Scientist: What is the target?

Colleague: A bacterial CBS domain-containing protein, possibly just one domain of it. The binder is a nanobody, and all the structures and binding outcomes here are computed, not measured.

Scientist: These are the sequences, each numbered consecutively, without antibody numbering.

Target: MKTVTKKEEKVRDRMSSSVISVTSDDTLKTAMDLLARKKIRELPVIEKSRLVGIVTDRDLREIAPSYPLFRDSQEIHQHLKRLKVANAMTVDPLVIDPEAPLVSAAEILLRYQIGSLPVVENQRVVGIVSVSDILKAYIEQNRRGQKKA

Starting nanobody: DVQLVESGGGLVHPGGSLRLSCAASGRTISTYTMGWFRQAPGKDREFVAAITWSGSFTYYADSVQGRFTISRDNDKNSVYLQMNSLKPEDTAVYYCAATERRKRPTYSENYDYWGRGTQVTVSS

Co-folded model of the target and the binder:
């Protein structure tokens, strides 16, 4: 039996290639501000061109005090200025190659229950692929075969 | 769960070497970050060395940097600490620890499984 079309998408086809990063020595305040201003959910942590970790908005919420403990945003800012990205980041993160099949990224995201993967080529971060990217690809693939009702 | 058994401790003269082993059982350690901690009498437990699950990153306390080497052998389900140029200050009970948490491996609170320890004594 012949399938209609079989085009294997690669990680590079769906990844976000505009990568914004931080270092281990950056403050958590810097990381939080960057996540908010750029409207992104994760930051690769880079040292000397090498990926050493990833920090997410969830990581920052787990360290930042909740509202009942702090009544003043200045107190929260001062606390976050004293803590480093290294204190909150996930170390030795899973990565994927841009030429890998997109389904391989989906399998890793599902197996390890993580929301995104840094995409690494030649020891350099070249992108980030997320669960949202996988879902968008799935939706587009399924809509290709639809006809007007 | 993971059970950890340390071995290779003993008495050694200053400047000598020892190799500690940590054998894991119950589960494979291929997804675990492994660490060594030590506790001298009257002192708090302190970080010594760690190796991440992939083996790509190693961490050392400043006091042992350049003298100790951590390594892992997933086929033998074991982790090792090669200790060279030993000093009296290295005298302690050494503990192996393991975690699947992907957080900073220098903090003892990030480790879920601990061995019973092996004594290292550096004395004339």
């Amino acid at each position: 039996m012949k399938t209609v079309t079989k085009k294997e998408e690669k990680v590079r086809d769906r990844m976000s290639s505009s990568v914004i990063s931080v270092t281990s020595d950056d403050t958590l305040k810097t990381a939080m501000d960057l996540l908010a201003r750029k409207k992104i959910r994760e930051l690769p942590v880079i040292e000397k061109s090498r990926l050493v970790g990833i920090v997410t908005d969830r990581d920052l919420r787990e360290i930042a005090p909740s509202y009942p403990l702090f009544r003043d945003s200045q107190e929260i800012h001062q606390h976050l200025k004293r803590l480093k990205v290294a204190n909150a980041m996930t170390v030795d993160p899973l990565v994927i190659d841009p030429e890998a099949p997109l389904v391989s990224a989906a399998e890793i995201l599902l197996r390890y229950q993580i929301g995104s993967l840094p995409v690494v080529e030649n020891q350099r971060v070249v992108g980030i692929v997320s669960v949202s990217d996988i879902l968008k690809a799935y939706i587009e693939q399924n809509r290709r075969g639809q006809k007007k009702a | 769960d993971v059970q950890l058994v340390e071995s290779g401790g003993g008495l050694v003269h200053p400047g000598g070497s020892l190799r500690l082993s940590c054998a894991a059982s119950g589960r494979t350690i291929s997804t675990y970050t492994m660490g060594w901690f030590r506790q001298a009498p009257g002192k708090d437990r302190e970080f010594v060395a760690a190796i991440t699950w992939s083996g790509s990153f190693t961490y050392y306390a400043d006091s042992v940097q350049g003298r100790f080497t951590i390594s892992r052998d997933n086929d033998k389900n074991s982790v090792y600490l090669q200790m060279n140029s030993l000093k009296p200050e290295d005298t302690a009970v050494y503990y192996c620890a393991a975690t699947e948490r992907r957080k900073r491996p220098t903090y003892s609170e990030n480790y879920d499984y601990w061995g019973r320890g092996t004594q290292v004594t550096v004395s004339s």

Where is the site?

Colleague: It centres on the target's loop around T90, V91 and D92, which the nanobody meets with CDR2 and CDR3. The starting design is the current lead until something beats it.

Scientist: The first round is T52N. The binder's T52, in CDR2, rests against the target's D92 and hydrogen-bonds to it. What is your verdict?

Colleague: Very unfavourable: predicted binding drops sharply, with no reliable pose. Asparagine can also hydrogen-bond, so perhaps its different shape fits poorly in this particular setting.

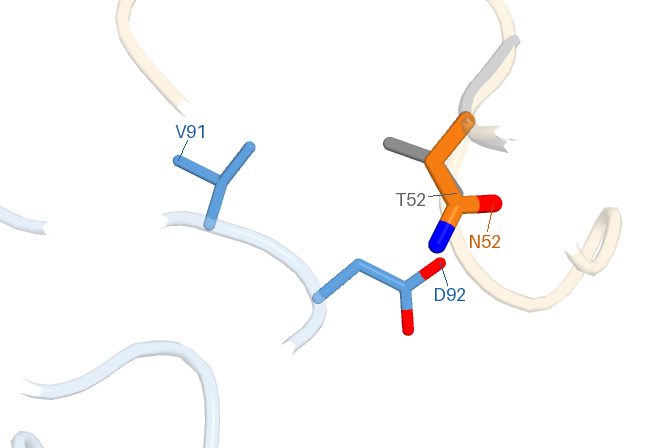
T52N overlaid on the earlier pose near target V91 and D92, with the old side chain gray, the new one orange and target residues blue. Each close-up shows one of several predicted models, with close polar atoms joined by dashes; the text counts only contacts that most of the models share.

Scientist: Next, T52I comes with K103R, R104G and Y107H in CDR3. K103 forms a salt bridge with the target's D59 and bonds to its A88 backbone, R104 leans on its A86, and Y107 hydrogen-bonds to its N87. Is this a stronger binder?

Colleague: No, it is predicted to be far weaker, and its placement is uncertain. Isoleucine cannot hydrogen-bond through its side chain and glycine has none, but no single substitution can be blamed.

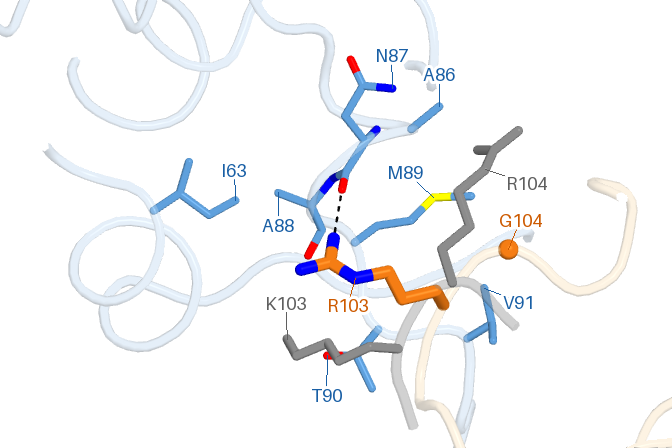
K103R and R104G beside target I63 and A86 through V91.

Scientist: Now S56T, F57W and T106L. The backbone of S56 bonds to the target's R50, F57 lies against its R50, V52 and D92, and T106 has no stable partner. Does this weaken or strengthen binding?

Colleague: It weakens predicted binding. W57 keeps the target's V52 and D92, T56 grazes D92, and L106 finds nothing steady. Losing the R50 contacts may outweigh new packing of the binder's K103 against M89 and P105 against V91.

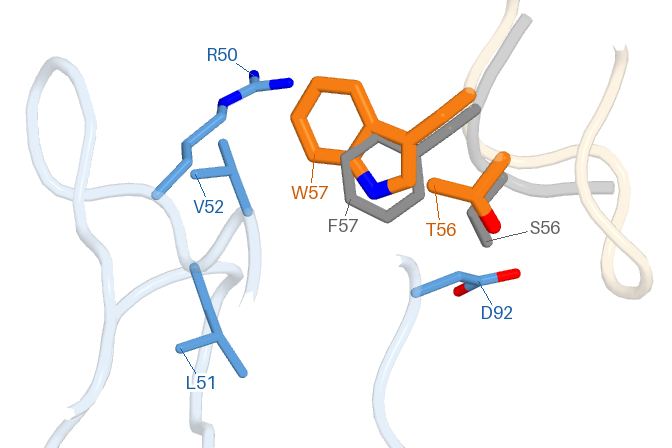
F57W and S56T near target R50, V52 and D92.

Scientist: Take T52I, Y59I, R102G and P105R. The binder's Y59 and P105 only brush the target's V91. R102 lies against its T90, pairs backbone to backbone with V91 and bonds to the D92 backbone. Is binding left intact?

Colleague: No, it is badly impaired in the prediction, with no trustworthy pose. Flexible glycine might loosen that backbone pairing, though the other substitutions could contribute.

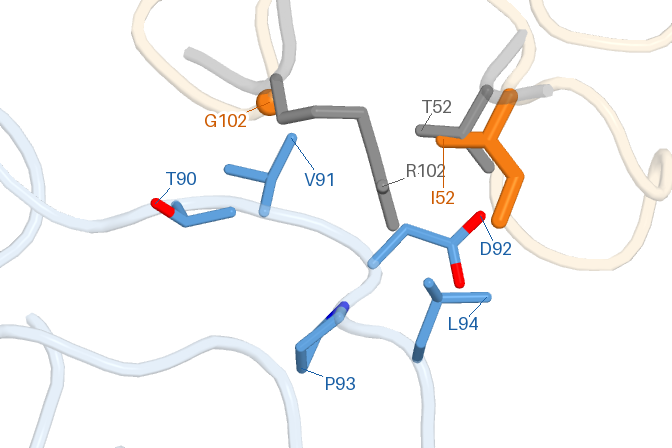
R102G and T52I overlaid on the earlier pose beside target T90 through L94.

Scientist: With S56N, Y59P, R102T and P105H, the residues facing the target's R50 and its loop around V91 change. Will this bind worse?

Colleague: Yes, far worse is the expectation, and no clear pose emerges. Adding one proline and removing another could reshape both binder loops, but that is conjecture.

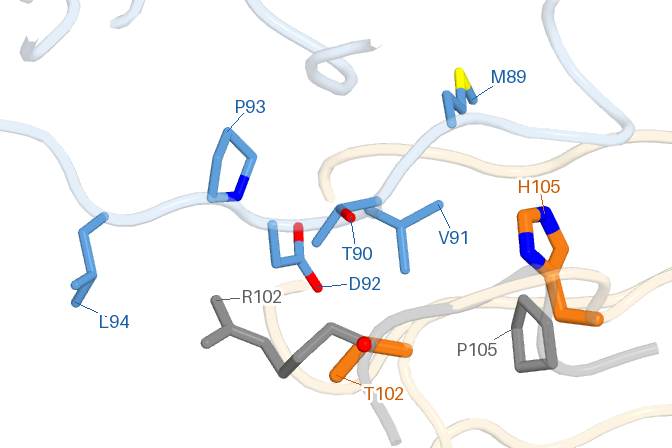
R102T and P105H beside target M89 through L94.

Scientist: What about S54E, S56E, F57L and R102N? The binder's S54 hydrogen-bonds to the target's D92 through both backbone and side chain, and the others contact R50, V52 and the T90 to D92 stretch. Is this tolerated without losing affinity?

Colleague: No, much of the predicted affinity goes, along with any dependable pose. Glutamates near the acidic D92 may be repelled, although nothing isolates that effect.

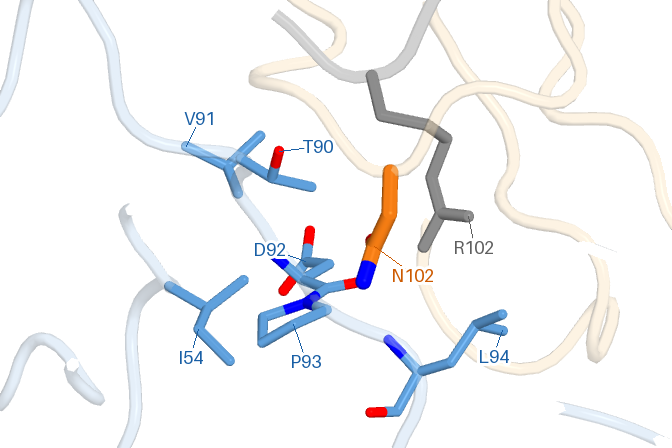
R102N near target I54 and T90 through L94.

Scientist: Then R104K alone, where the arginine leans on the target's A86. Your verdict?

Colleague: Neutral; predicted binding is flat, so the current lead stays. Lysine lightly touches the target's A86 and N87. It is also long and positive, which probably suffices here.

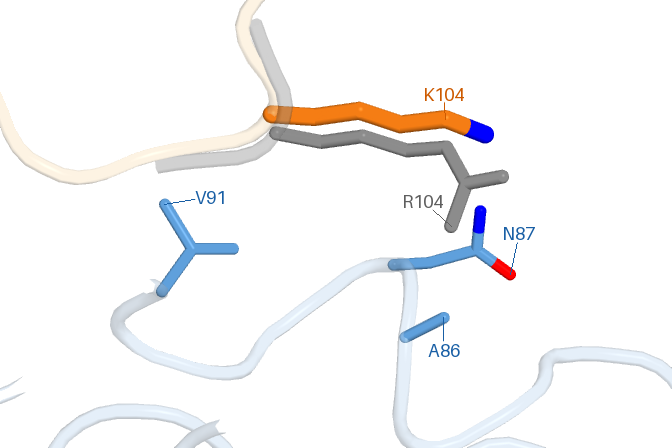
R104K near target A86, N87 and V91.

Scientist: This round combines F57V, R102W, K103S and Y107H, at positions touching target residues including V52, T90, D59 and N87, respectively. Is it a stronger binder?

Colleague: No, much weaker by prediction, with no convincing placement. Serine cannot form the salt bridge and valine offers less surface than phenylalanine, so several losses may add up.

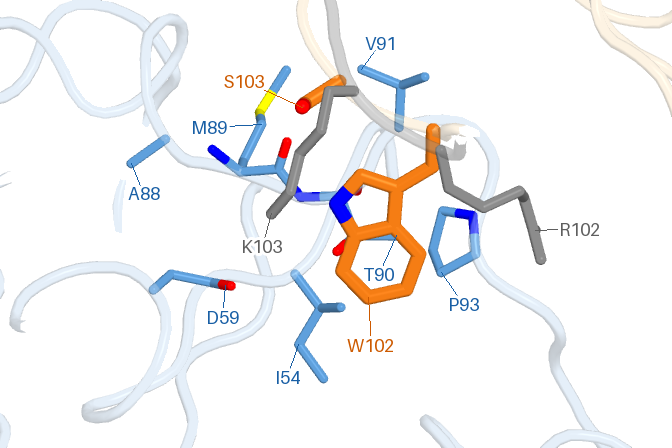
R102W and K103S overlaid on the earlier pose near target D59, T90 and V91.

Scientist: Consider F57W, Y59F and K103G. The old residues cover the target's V52, skim its V91 and pair with its D59, respectively. Weaker or stronger?

Colleague: Far weaker, as modelled, and the pose is unresolved. Losing lysine's charge beside the target's D59 is a plausible cause, but an unproven one.

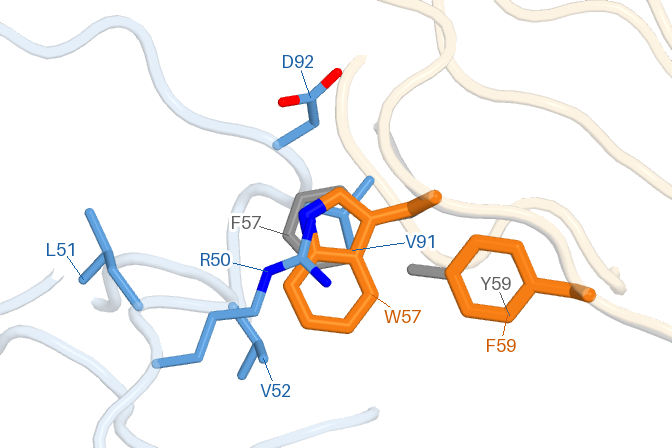
F57W and Y59F overlaid on the earlier pose near target R50, V52, V91 and D92.

Scientist: Next are S56N, R102D and K103R, whose old residues bond to the target's R50, V91 and D59, among others. Does binding stay intact?

Colleague: No, predicted binding suffers severely, and no pose is credible. R102D reverses a charge near the acidic D92, which could be responsible.

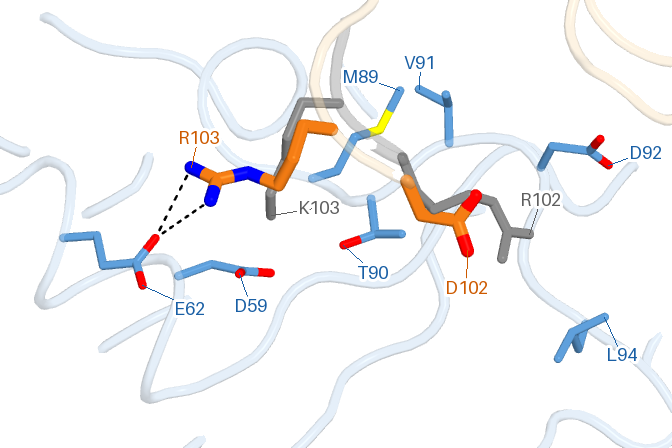
K103R and R102D near target D59, E62, T90 and D92.

Scientist: Now T52N, F57W and P105L. T52 bonds to the target's D92, F57 covers its R50, V52 and D92, and P105 skims its V91. Will this bind worse?

Colleague: No, it is predicted to bind better and becomes the current lead. The pose shifts. N52 bonds to the target's D92 and touches V91, W57 covers V52, M89 and V91, and L105 presses against V91. The binder's Y59 gains the target's S24, D25 and A86, while W53 loses L94 and some of its hold on D92.

The larger nonpolar side chains probably bury the patch around V91 better. T52N fares badly alone, so context matters, and the gain belongs to the combination.

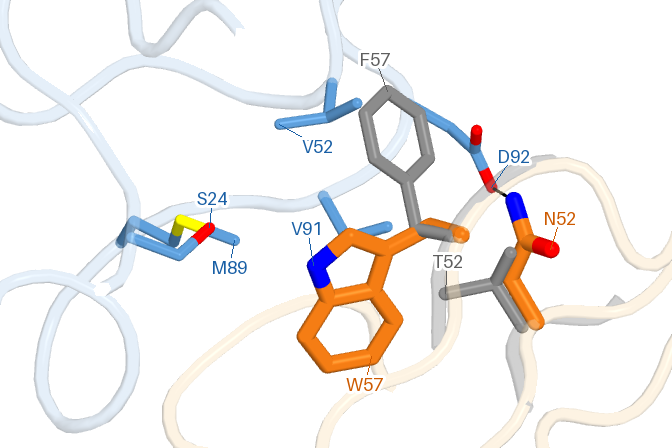
F57W and T52N near target V52, M89, V91 and D92, with the old binder overlaid on the new pose.

Scientist: On that design come W57Y, R102S and R104L. W57 covers the nonpolar patch, R102 bonds to the target's V91 and D92 backbone, and R104 now contacts its I63 and forms a salt bridge with its E62. Is affinity preserved?

Colleague: No, predicted affinity falls steeply, leaving no reliable pose. A smaller ring and the loss of positive charges facing an acidic surface may all contribute.

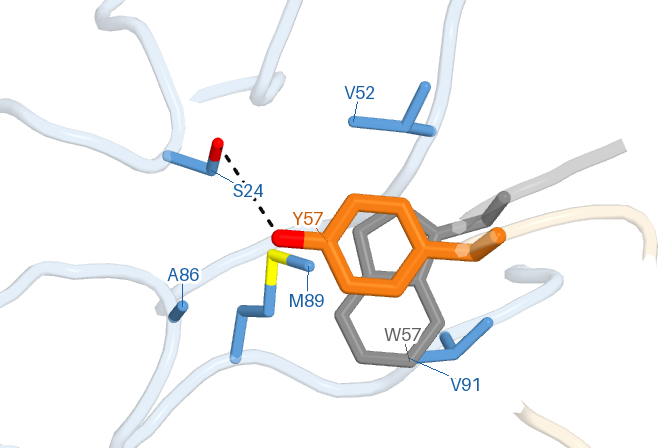
W57Y near target S24, V52, M89 and V91.

Scientist: Then Y59R. The tyrosine rests against the target's S24 and A86 and hydrogen-bonds to its D25. What is the verdict?

Colleague: Unfavourable; predicted binding goes down. Arginine forms a salt bridge with D25 and keeps A86, but loses S24. The binder's W57 also loses the target's V52, and its framework D62 loses a salt bridge with the target's K84. The ring's packing seems worth more than the new charge pair.

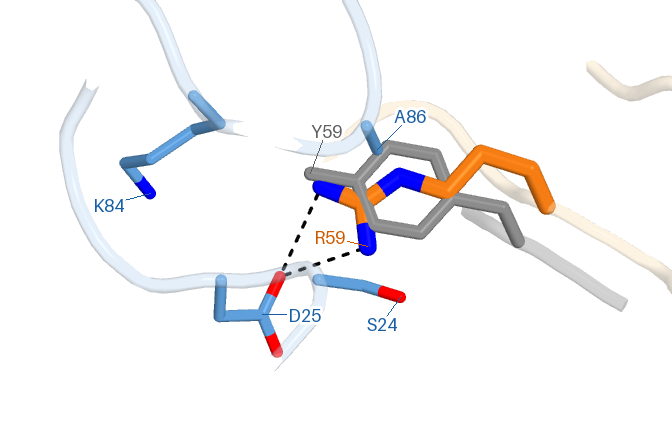
Y59R near target S24, D25, K84 and A86.

Scientist: Next is T106L, where the threonine now hydrogen-bonds to the target's N87. Is it a stronger binder?

Colleague: Yes, stronger in the prediction, and it becomes the current lead. Leucine nestles against the target's A86 and N87, and the binder's Y107 picks up a hydrogen bond to N87, though R104 loses its salt bridge with E62. The shifted pose probably gives leucine a surface it lacks in the earlier combination.

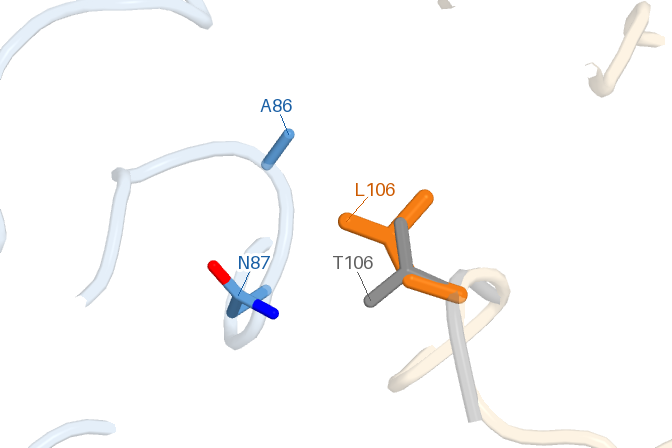
T106L beside target A86 and N87.

Scientist: Take K103R by itself. The lysine lies against the target's D59 and forms salt bridges with D59 and E62. Does this weaken or strengthen binding?

Colleague: Neither; predicted binding is steady, and the current lead keeps lysine. Arginine retains the salt bridges, while the binder's N52 loses its packing against D92. Positive charge seems to be what counts here.

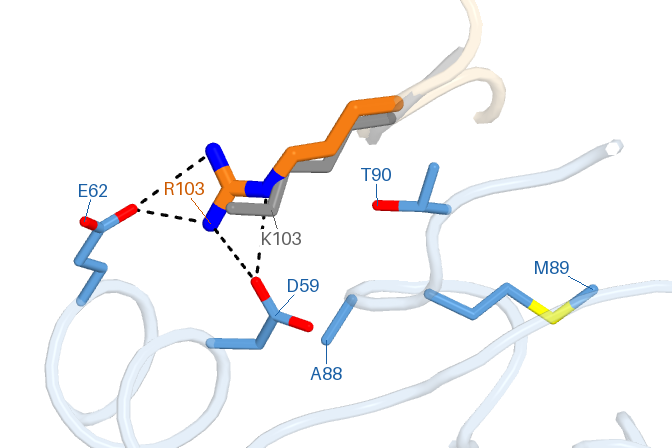
K103R near target D59 and E62.

Scientist: Now T33N in CDR1, with W53S, T58A and N110S. W53 touches and hydrogen-bonds to the target's D92, and the others have no lasting contact. Is binding left intact?

Colleague: Yes, and predicted binding improves, making this the current lead. N33 grazes the target's V91 and D92, S53 grazes D92, and A58 and S110 have no steady partner. The binder's R102 gains packing against T90 and V91 and another bond to the V91 backbone, while N52 loses V91. Removing the bulky tryptophan might let R102 settle, but the substitutions cannot be separated.

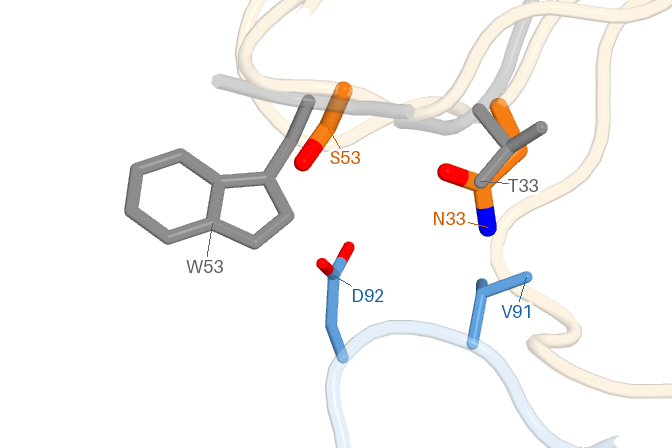
W53S and T33N near target V91 and D92.

Scientist: Which design is best overall?

Colleague: That one, carrying T33N, T52N, W53S, F57W, T58A, P105L, T106L and N110S. It is predicted to bind far better than the start, with a confidently modelled interface.

Its sequence: DVQLVESGGGLVHPGGSLRLSCAASGRTISTYNMGWFRQAPGKDREFVAAINSSGSWAYYADSVQGRFTISRDNDKNSVYLQMNSLKPEDTAVYYCAATERRKRLLYSESYDYWGRGTQVTVSS

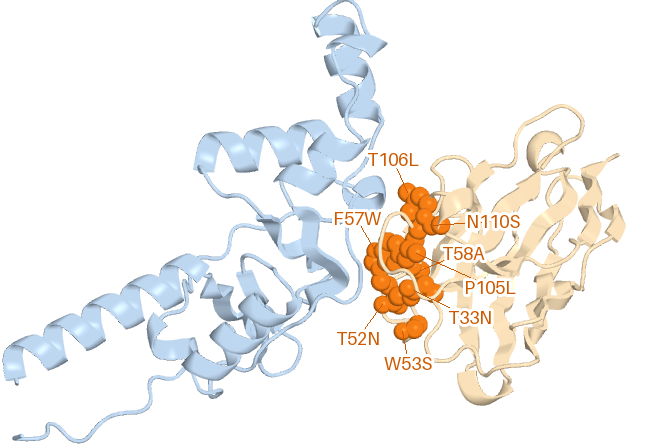
The final complex, with the target pale blue, the binder pale orange and side chains that differ from the start as orange spheres.

Scientist: So what does this target want from a binder?

Colleague: The predictions favour nonpolar cover for the target's V52, M89 and V91, supplied by the binder's W57 and L105, and a hydrogen-bonding side chain at binder position 52 for D92. The binder's R102 pairs with the target's backbone at V91, and lysine or arginine at 103 meets its acidic D59 and E62. Tyrosine at binder position 59 suits the target's S24, D25 and A86, while L106 and Y107 together hold its A86 and N87.

They argue against trading the Y59 ring for arginine. They also discourage replacing R102, removing the charge at 103 or placing acids near the target's D92, though that evidence comes only from combined substitutions.